The target is a LuxR family transcriptional regulator from Rhizobium, possibly a single domain of it. An antibody Fv meets it at a mostly helical site with an adjoining loop. Every structure and binding call here comes from computational prediction, and none has been measured.

Target sequence: MNVPTLCPLQSACLLWLSRGKTIKEIAHVEGQSVAVIERCLADTLAVLGVDTLEDAARIMQRSPFN

Starting antibody: VH: EVQLVESGGGLVQPGGSLRLSCAASGFTLKGIMMSWVRQAPGKGLEWVSLIILEDFKNYADSVKGRFIISRDNSKNTLYLQMNSLRAEDTAVYYCARIRGVRYLDVWGQGTTVTVSS VL: DIQLTQSPSFLSASVGDRVTITCRASQGIGNNLAWYQQKPGKAPKLLIYGASSLQSGVPSRFSGSGSGTEFKLTISSLQPEDFATYYCQQLSSSFLITFGQGTRLEIK

Modelled complex:
């Protein structure tokens, strides 16, 4: 590797979070428990190599040109 | 200044209960993964529990079923409810902040729990 | 569970020496290894994260290396203030935290 690659659920959760959804709303939309969404988001931090969900969301919002 | 301050330790009999608090200042606890770690007198560090946000909680086998981690984001405070305490639970209890790349960057100074007849 | 085993458990060295502490993981953990320093009566302090990244404010004489199952913390020129116990730590993909048993470093 490795360009970090998010799995589909990780990408979806982070996208919803970047759009201002709460964890409970993400769980509802994705049909998962809140705990599963929390684990998914925490795993995303390790994949992207960042410390916070705020930083992860900013990475997902950035253009590929930066 | 980022700070964690534990409280609620004390002397308790075996079988008793105690609730530890960890007050965060200098950062907002909401959205931050947190852990409890303990250290028995003269011994090494032993992980106790972690919480991701609200619902995902994990525990060391030695405390599973007896200890409950929780948080109150409106009070910027983490908790550890300790039930059915045993002599081997005697330790200094630290709370710590988990960064997303899997390390503990901020630690409190600890609160002492002594379980003794 | 992933077990972390440190060696040596106890180390005595002189000011100016180069010292190395080893942490072995029972299974591969990539670079997900952190090192902490703890002085008597104090909380642990983060030194190294991600196996080799130096935490802000930590002197450059500290360095970390390794990946997979074997990791090392090196102090390139030991100072009197480095007397402490050192711990390695990992947080697994199952969200379980493990510490090594510790290495107590004393200055001769």
């Amino acid at each position: 590797m490795n360009v970090p690659t998010l799995c589909p659920l990780q990408s979806a959760c982070l996208l919803w979070l970047s759009r201002g959804k709460t964890i409970k709303e993400i769980a509802h939309v994705e049909g998962q428990s809140v705990a599963v969404i929390e684990r998914c988001l925490a795993d995303t931090l390790a994949v992207l190599g960042v410390d916070t969900l705020e930083d992860a969301a900013r990475i997902m919002q950035r253009s590929p040109f930066n | 200044e980022v700070q964690l301050v534990e409280s609620g330790g004390g002397l308790v009999q075996p079988g008793g209960s105690l609730r530890l608090s960890c007050a965060a200042s200098g950062f907002t606890l909401k959205g931050i993964m947190m852990s409890w770690v303990r250290q028995a007198p003269g011994k090494g560090l032993e992980w106790v529990s972690l919480i991701i946000l609200e619902d995902f909680k994990n525990y060391a086998d030695s405390v599973k079923g007896r200890f409950i981690i929780s948080r109150d984001n409106s009070k910027n405070t983490l908790y550890l409810q300790m039930n059915s305490l045993r002599a081997e639970d005697t330790a200094v209890y630290y709370c710590a902040r988990i960064r997303g790349v899997r390390y503990l960057d901020v630690w409190g100074q600890g609160t002492t729990v002594t379980v003794s007849s | 569970d992933i077990q972390l085993t440190q060696s040596p458990s106890f180390l005595s060295a002189s000011v100016g020496d180069r010292v190395t502490i080893t942490c072995r993981a029972s299974q591969g953990i990539g670079n997900n290894l952190a090192w902490y320093q703890q002085k008597p009566g104090k909380a642990p302090k983060l030194l190294i994260y991600g196996a080799s990244s130096l935490q802000s404010g930590v002197p450059s004489r500290f360095s970390g290396s390794g990946s997979g199952t074997e990791f090392k913390l090196t102090i390139s020129s030991l100072q009197p203030e480095d007397f402490a116990t050192y711990y390695c730590q990992q947080l697994s993909s199952s969200f379980l935290i493990t510490f090594g048993q510790g290495t107590r470093l004393e200055i001769k």

Numbering runs sequentially along each chain and follows no antibody scheme. Antibody residues are marked VH or VL, and unmarked residues belong to the target. At the start, CDR-H2 lies against the helix around E38, CDR-L3 meets R39, A42 and D43, and CDR-H3 reaches from D43 to the loop at D51. Each variant is made from the baseline, the best design so far, and compared with it.

What does VH D55->E + VL S94->D do?

It is predicted to strengthen binding. The longer glutamate in CDR-H2 still rests on V34 and A35 and keeps its backbone hydrogen bond to E38, but its negative charge no longer sits close to that of E38. In CDR-L3, a serine that only grazes R39 becomes an aspartate that forms a salt bridge with it. Less repulsion, more attraction or both could explain the gain. Both mutations enter the baseline.

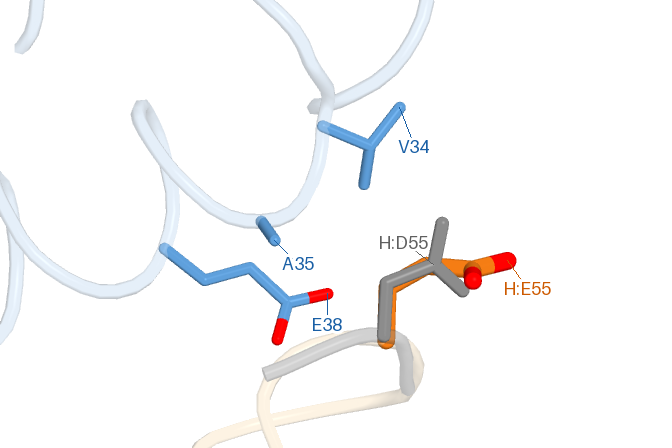
VH D55->E beside V34, A35 and E38, with the old side chain gray, the new one orange and target residues blue. Only one of the repeated predictions is pictured each time, with dashes for its possible hydrogen bonds; some don't hold up in repeat predictions, and the text doesn't count them.

How does VH G100->A + VL F95->L fare?

Predicted affinity falls, and the baseline stays. The alanine in CDR-H3 touches L45 and still bonds to D51 through its main chain, but the backbone-to-backbone pairing is gone, and VH V101 leaves G49. The leucine reaches only R39, whereas the phenylalanine also covers A42 and D43. The added methyl may disturb the loop, and the missing ring may cost useful surface.

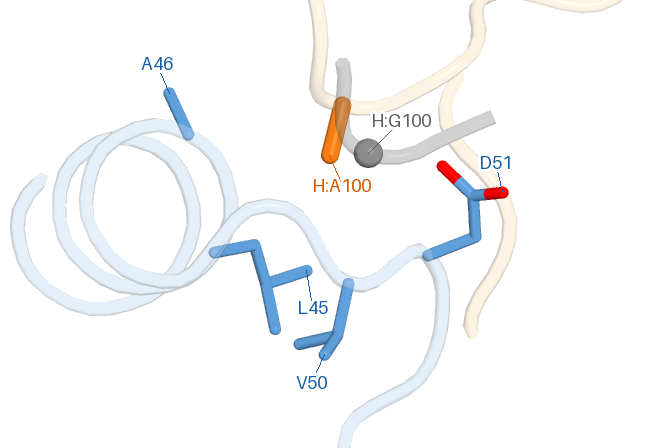
VH G100->A with L45, A46, V50 and D51.

What follows from VH F56->L + VL F95->T?

Predicted binding is greatly reduced, so neither is kept. The leucine in CDR-H2 holds E38 and R39 but loses A35, while the small threonine makes no lasting contact. Nearby, VH I52 and VL S93 lose their contacts with R39, and VH E54 comes close to the like charge of E38. New packing on I23 and L41 evidently does not compensate. The aromatic rings may help seat both loops on the helix.

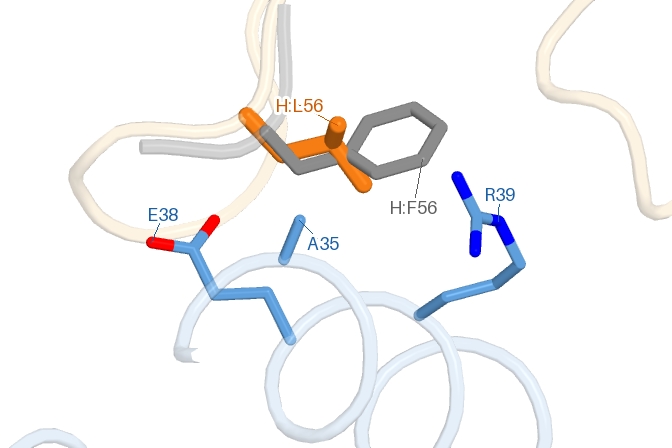
VH F56->L next to A35, E38 and R39.

What about VH L53->N + VH R99->K?

The pair is computed to be highly unfavorable and is dropped. In the baseline, VH L53 nestles against I23, E38 and the target's own L53, while VH R99 forms a salt bridge with D51. The variant cannot be placed reliably, so its contacts are unknown. Asparagine gives up nonpolar surface, and lysine keeps the charge without arginine's flat, branched tip; either could matter.

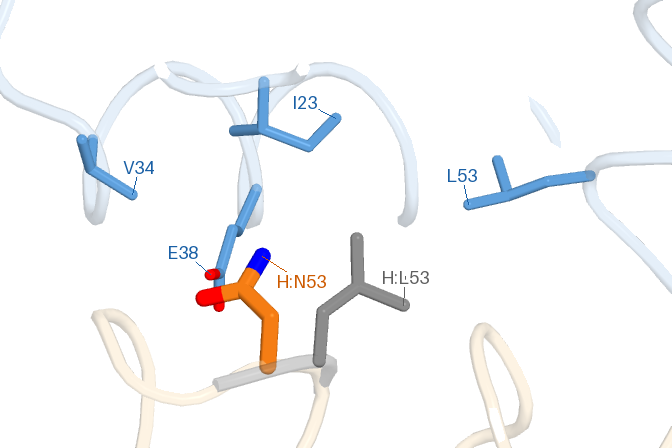
VH L53->N laid onto the baseline pose, with target residues I23, V34, E38 and L53.

How does the complex respond to VH R99->F + VH G100->D?

These mutations are predicted to destabilize it severely and are discarded. No dependable binding geometry emerges. Both original residues engage D51, the arginine by charge and the glycine by backbone pairing. Removing a positive charge and adding a negative one beside that aspartate plausibly turns attraction into repulsion.

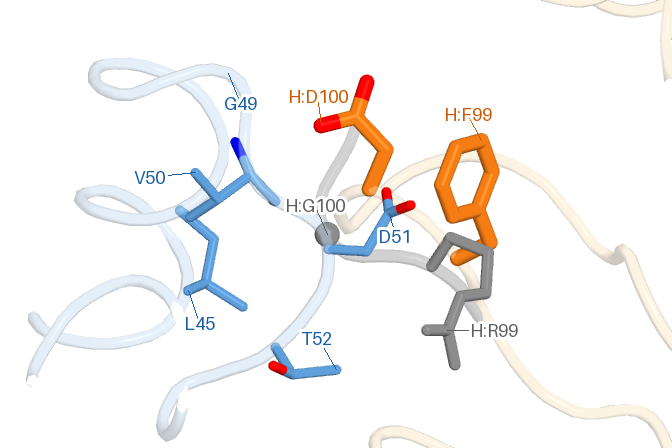
VH R99->F + VH G100->D overlaid on the baseline pose near L45, G49, V50, D51 and T52.

What happens with VH L53->T + VH F56->R?

Predicted affinity drops steeply, leaving the baseline in place. The variant's position is too uncertain to read contacts from. Threonine may be too short to reach I23 as leucine does, and arginine would bring a positive charge to where the phenylalanine lies against the positive R39.

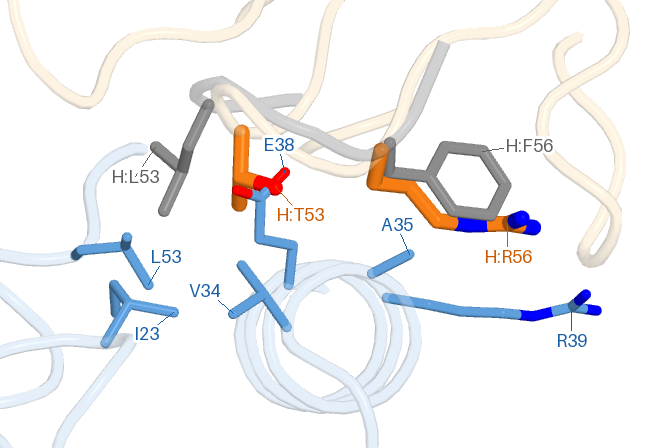
VH L53->T + VH F56->R on the baseline pose, among target residues I23, V34, A35, E38, R39 and L53.

Where does VH R99->H + VL S93->N lead?

It is predicted to weaken binding sharply and is set aside. Histidine still touches D51 but forms no salt bridge, as suits a shorter, mostly neutral side chain. The asparagine merely brushes R39, without the serine's backbone hydrogen bond. The salt bridge from VH R102 to D43 also disappears, as does packing of VH I52 on R39 and VH V101 on G49, suggesting a disturbance across the interface.

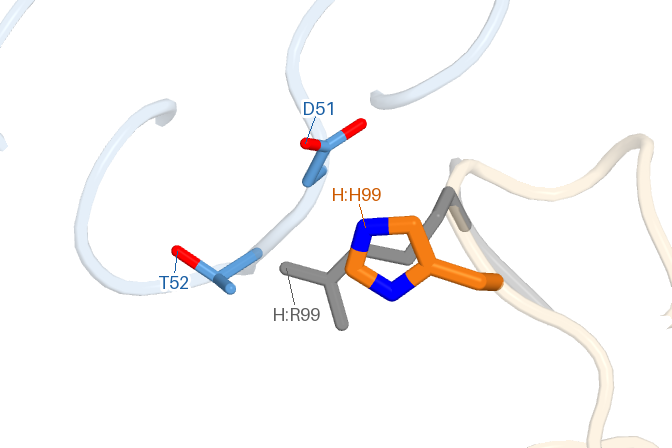
VH R99->H beside D51 and T52.

What is the effect of VH R99->A + VL F95->V?

Predicted binding is much poorer, and the baseline holds. There is no trustworthy model of the bound variant, but both side chains shrink. Alanine cannot pair with the charge of D51, and valine probably cannot span R39, A42 and D43 as the ring does.

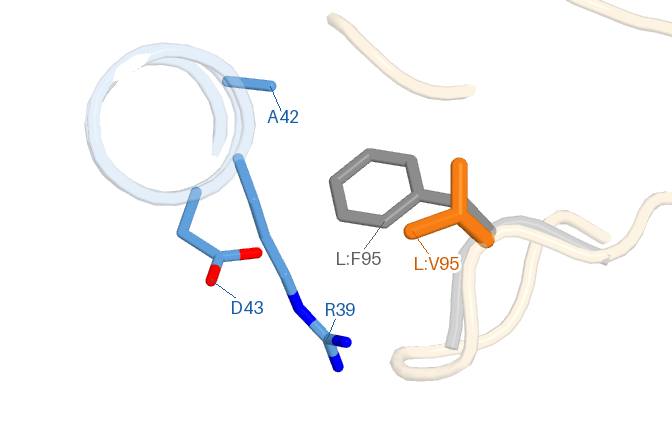
VL F95->V superimposed on the baseline pose by R39, A42 and D43.

How does VH V101->I + VL F95->Y compare?

Predicted affinity rises, and this variant becomes the baseline. Isoleucine sits against G49 just as valine does. Tyrosine keeps an aromatic ring on R39 and A42 and adds hydrogen bonds to the side chain and backbone of D43. Its hydroxyl is the likelier source of the gain, although neither mutation is tested alone.

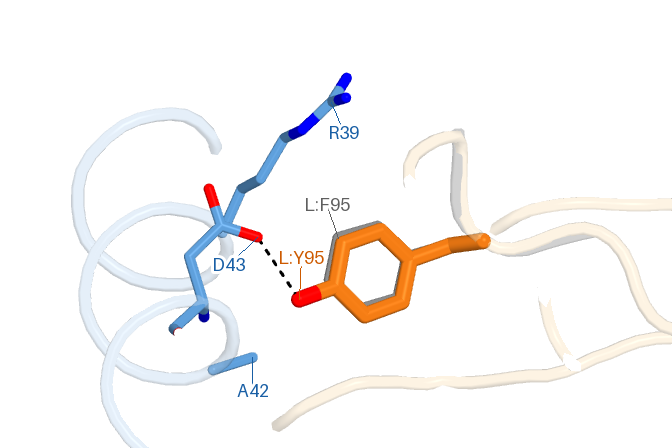
VL F95->Y with R39, A42 and D43.

What comes of VH F56->Y + VH Y103->H?

Predicted binding is essentially unchanged, so the baseline is retained. The new tyrosine reproduces the phenylalanine's contacts with A35, E38 and R39, and its hydroxyl finds no target partner. In CDR-H3, histidine gives up the old tyrosine's hydrogen bond to D51, and VH G100 loses its backbone pairing there. The contacts do not explain why these losses cost so little.

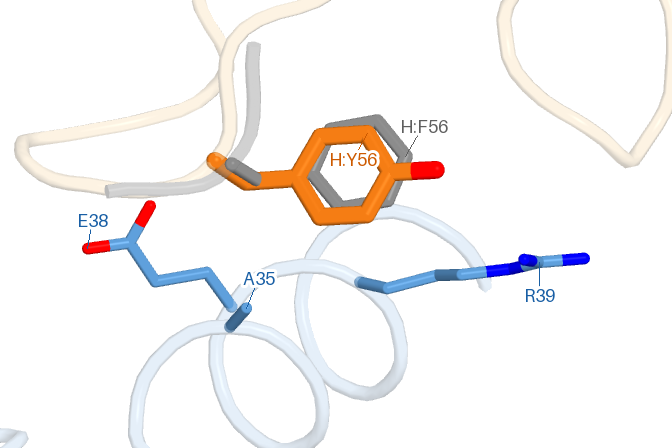
VH F56->Y alongside A35, E38 and R39.

What does VH I52->N + VH L53->M bring?

It brings a large fall in predicted affinity and is not adopted. The baseline's VH I52 lies across E38, R39 and A42, with VH L53 next to it against I23. The variant has no well-defined placement. A polar asparagine may be poorly suited to this close packing, and flexible methionine may fit less snugly than leucine.

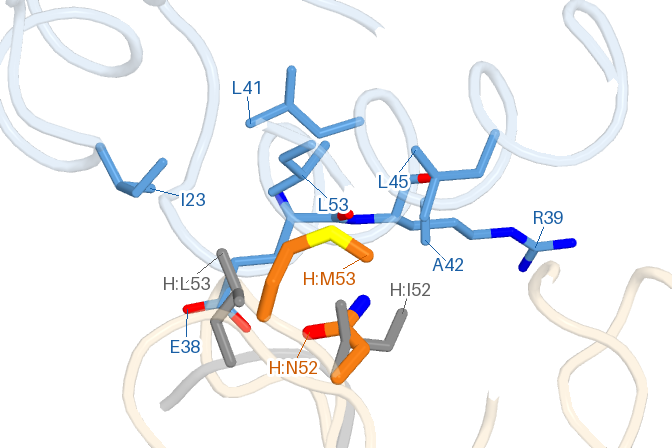
VH I52->N + VH L53->M on the baseline pose, with target residues I23, E38, R39, L41, A42, L45 and L53.

And VH G31->S + VH I52->T?

This is computed to be strongly unfavorable and is left behind, again without a reliable bound structure. VH G31, in CDR-H1, hardly reaches target L53, so suspicion falls on trading the well-packed isoleucine for a smaller, more polar threonine. An effect of serine on loop shape cannot be excluded.

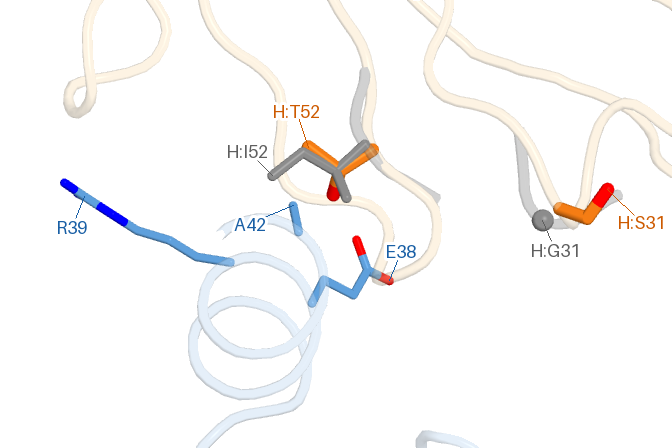
VH G31->S + VH I52->T laid over the baseline pose near E38, R39 and A42.

How does VH L53->R + VH R99->K turn out?

Binding is predicted to weaken greatly, and the baseline stands. The new contacts cannot be assigned with confidence. Arginine would put a charge into the largely nonpolar patch at I23 and target L53, even with E38 nearby. VH R99 touches D51 without a salt bridge in this baseline, and lysine may fit there differently.

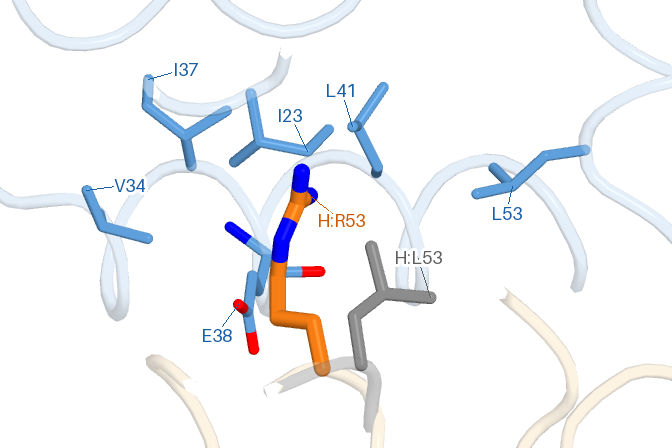
VH L53->R placed on the baseline pose among target residues I23, V34, I37, E38, L41 and L53.

What results from VH L29->G + VH G31->D?

The pair is predicted to stabilize the complex and joins the baseline. Neither CDR-H1 position makes firm target contact before or after. Their neighbor VH I32, however, now settles against L41, A42 and L45, while VH L53 gives up its backbone bond to E38 and its contact with target L53. The benefit seems indirect, perhaps a reshaped loop presenting isoleucine to a hydrophobic face of the helix.

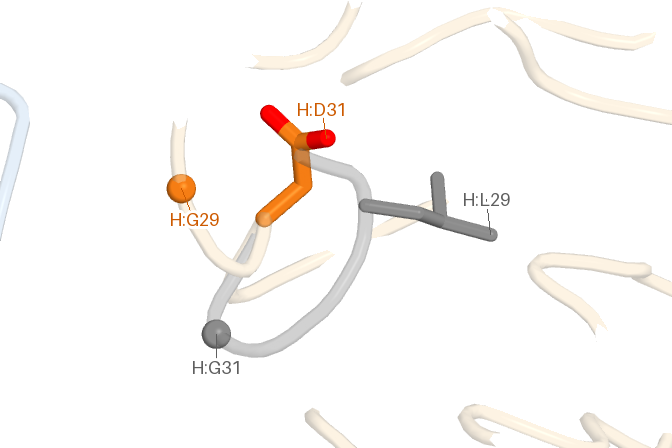
VH L29->G + VH G31->D, with no target residue near enough to draw.

What does the baseline make of VH F56->H + VH R102->I?

Predicted binding is heavily reduced, and neither mutation is carried forward. Histidine preserves the phenylalanine's contacts and adds a hydrogen bond to the backbone of A35. Isoleucine loses both the arginine's salt bridge with D43 and its packing on A46, which VH I101 now touches. The missing salt bridge is a likely cause, though VH M33 and VH E55 also lose packing.

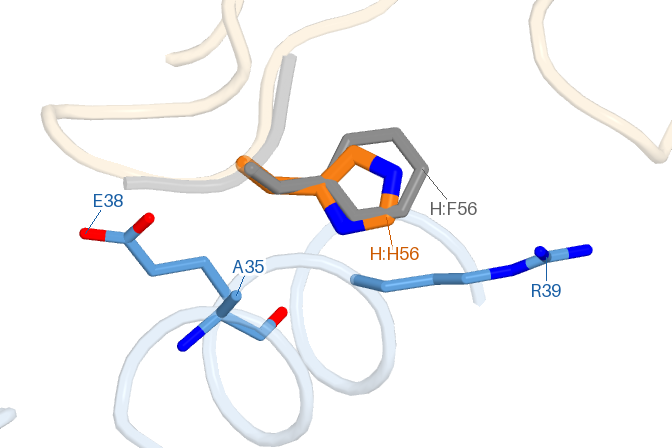
VH F56->H near A35, E38 and R39.

How does VH L53->F + VH R99->G affect binding?

Predicted affinity falls far below that of the baseline, which is kept. The antibody is modelled in a different pose, with phenylalanine against W16, K21, E25 and V29 instead of leucine's partners I23 and E38. Glycine loses the arginine's contact with D51. Extra bulk in CDR-H2, a looser CDR-H3 or both may disfavor the original arrangement.

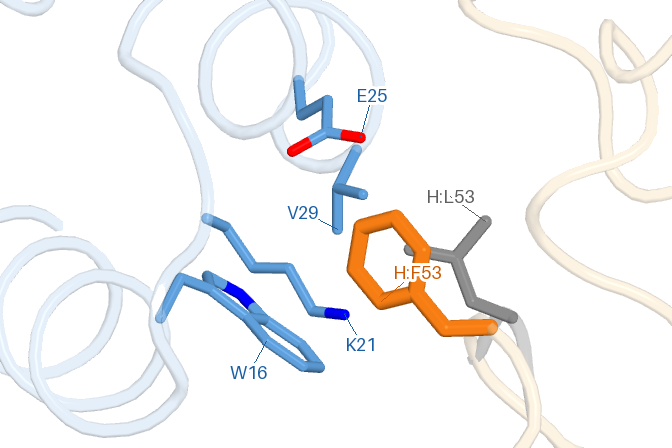
VH L53->F with W16, K21, E25 and V29, the baseline antibody laid onto the variant's pose.

The best design overall carries VH L29->G + VH G31->D + VH D55->E + VH V101->I + VL S94->D + VL F95->Y. Its predicted binding is much improved over the start, and its interface is modelled with confidence.

Final antibody: VH: EVQLVESGGGLVQPGGSLRLSCAASGFTGKDIMMSWVRQAPGKGLEWVSLIILEEFKNYADSVKGRFIISRDNSKNTLYLQMNSLRAEDTAVYYCARIRGIRYLDVWGQGTTVTVSS VL: DIQLTQSPSFLSASVGDRVTITCRASQGIGNNLAWYQQKPGKAPKLLIYGASSLQSGVPSRFSGSGSGTEFKLTISSLQPEDFATYYCQQLSSDYLITFGQGTRLEIK

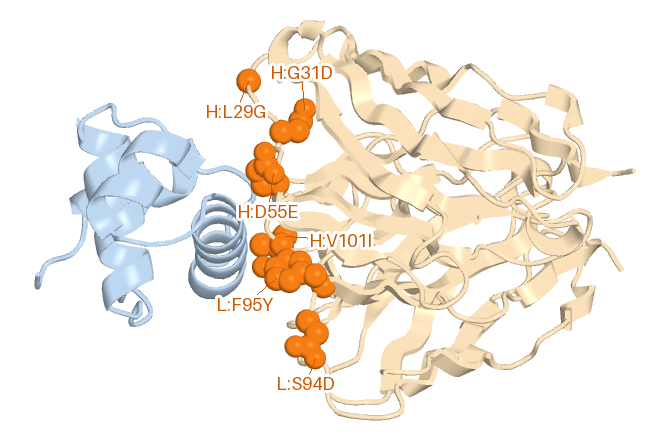
The final complex, with the target pale blue, the antibody pale orange and side chains that differ from the start as orange spheres.

Against this target, the predictions favor nonpolar packing along the helix, flanked by matched charges. The packing comes from isoleucines at VH 32 and VH 52, leucine at VH 53, and phenylalanine or tyrosine at VH 56, while the CDR-H2 backbone bonds to E38. Around that core they favor glutamate at VH 55, an acid at VL 94 facing R39, and tyrosine at VL 95 with arginine at VH 102 to engage D43. At the G49 to D51 loop, the preferred run is VH R99, VH G100 and VH I101, with VH Y103 apparently less critical.

Because mutations come in pairs, each single-position preference remains an inference. With that limit, the predictions argue against polar replacements at VH 52 or VH 53, nonaromatic residues at VH 56 or VL 95, an acid next to D51, and giving up the arginine at VH 99 or VH 102.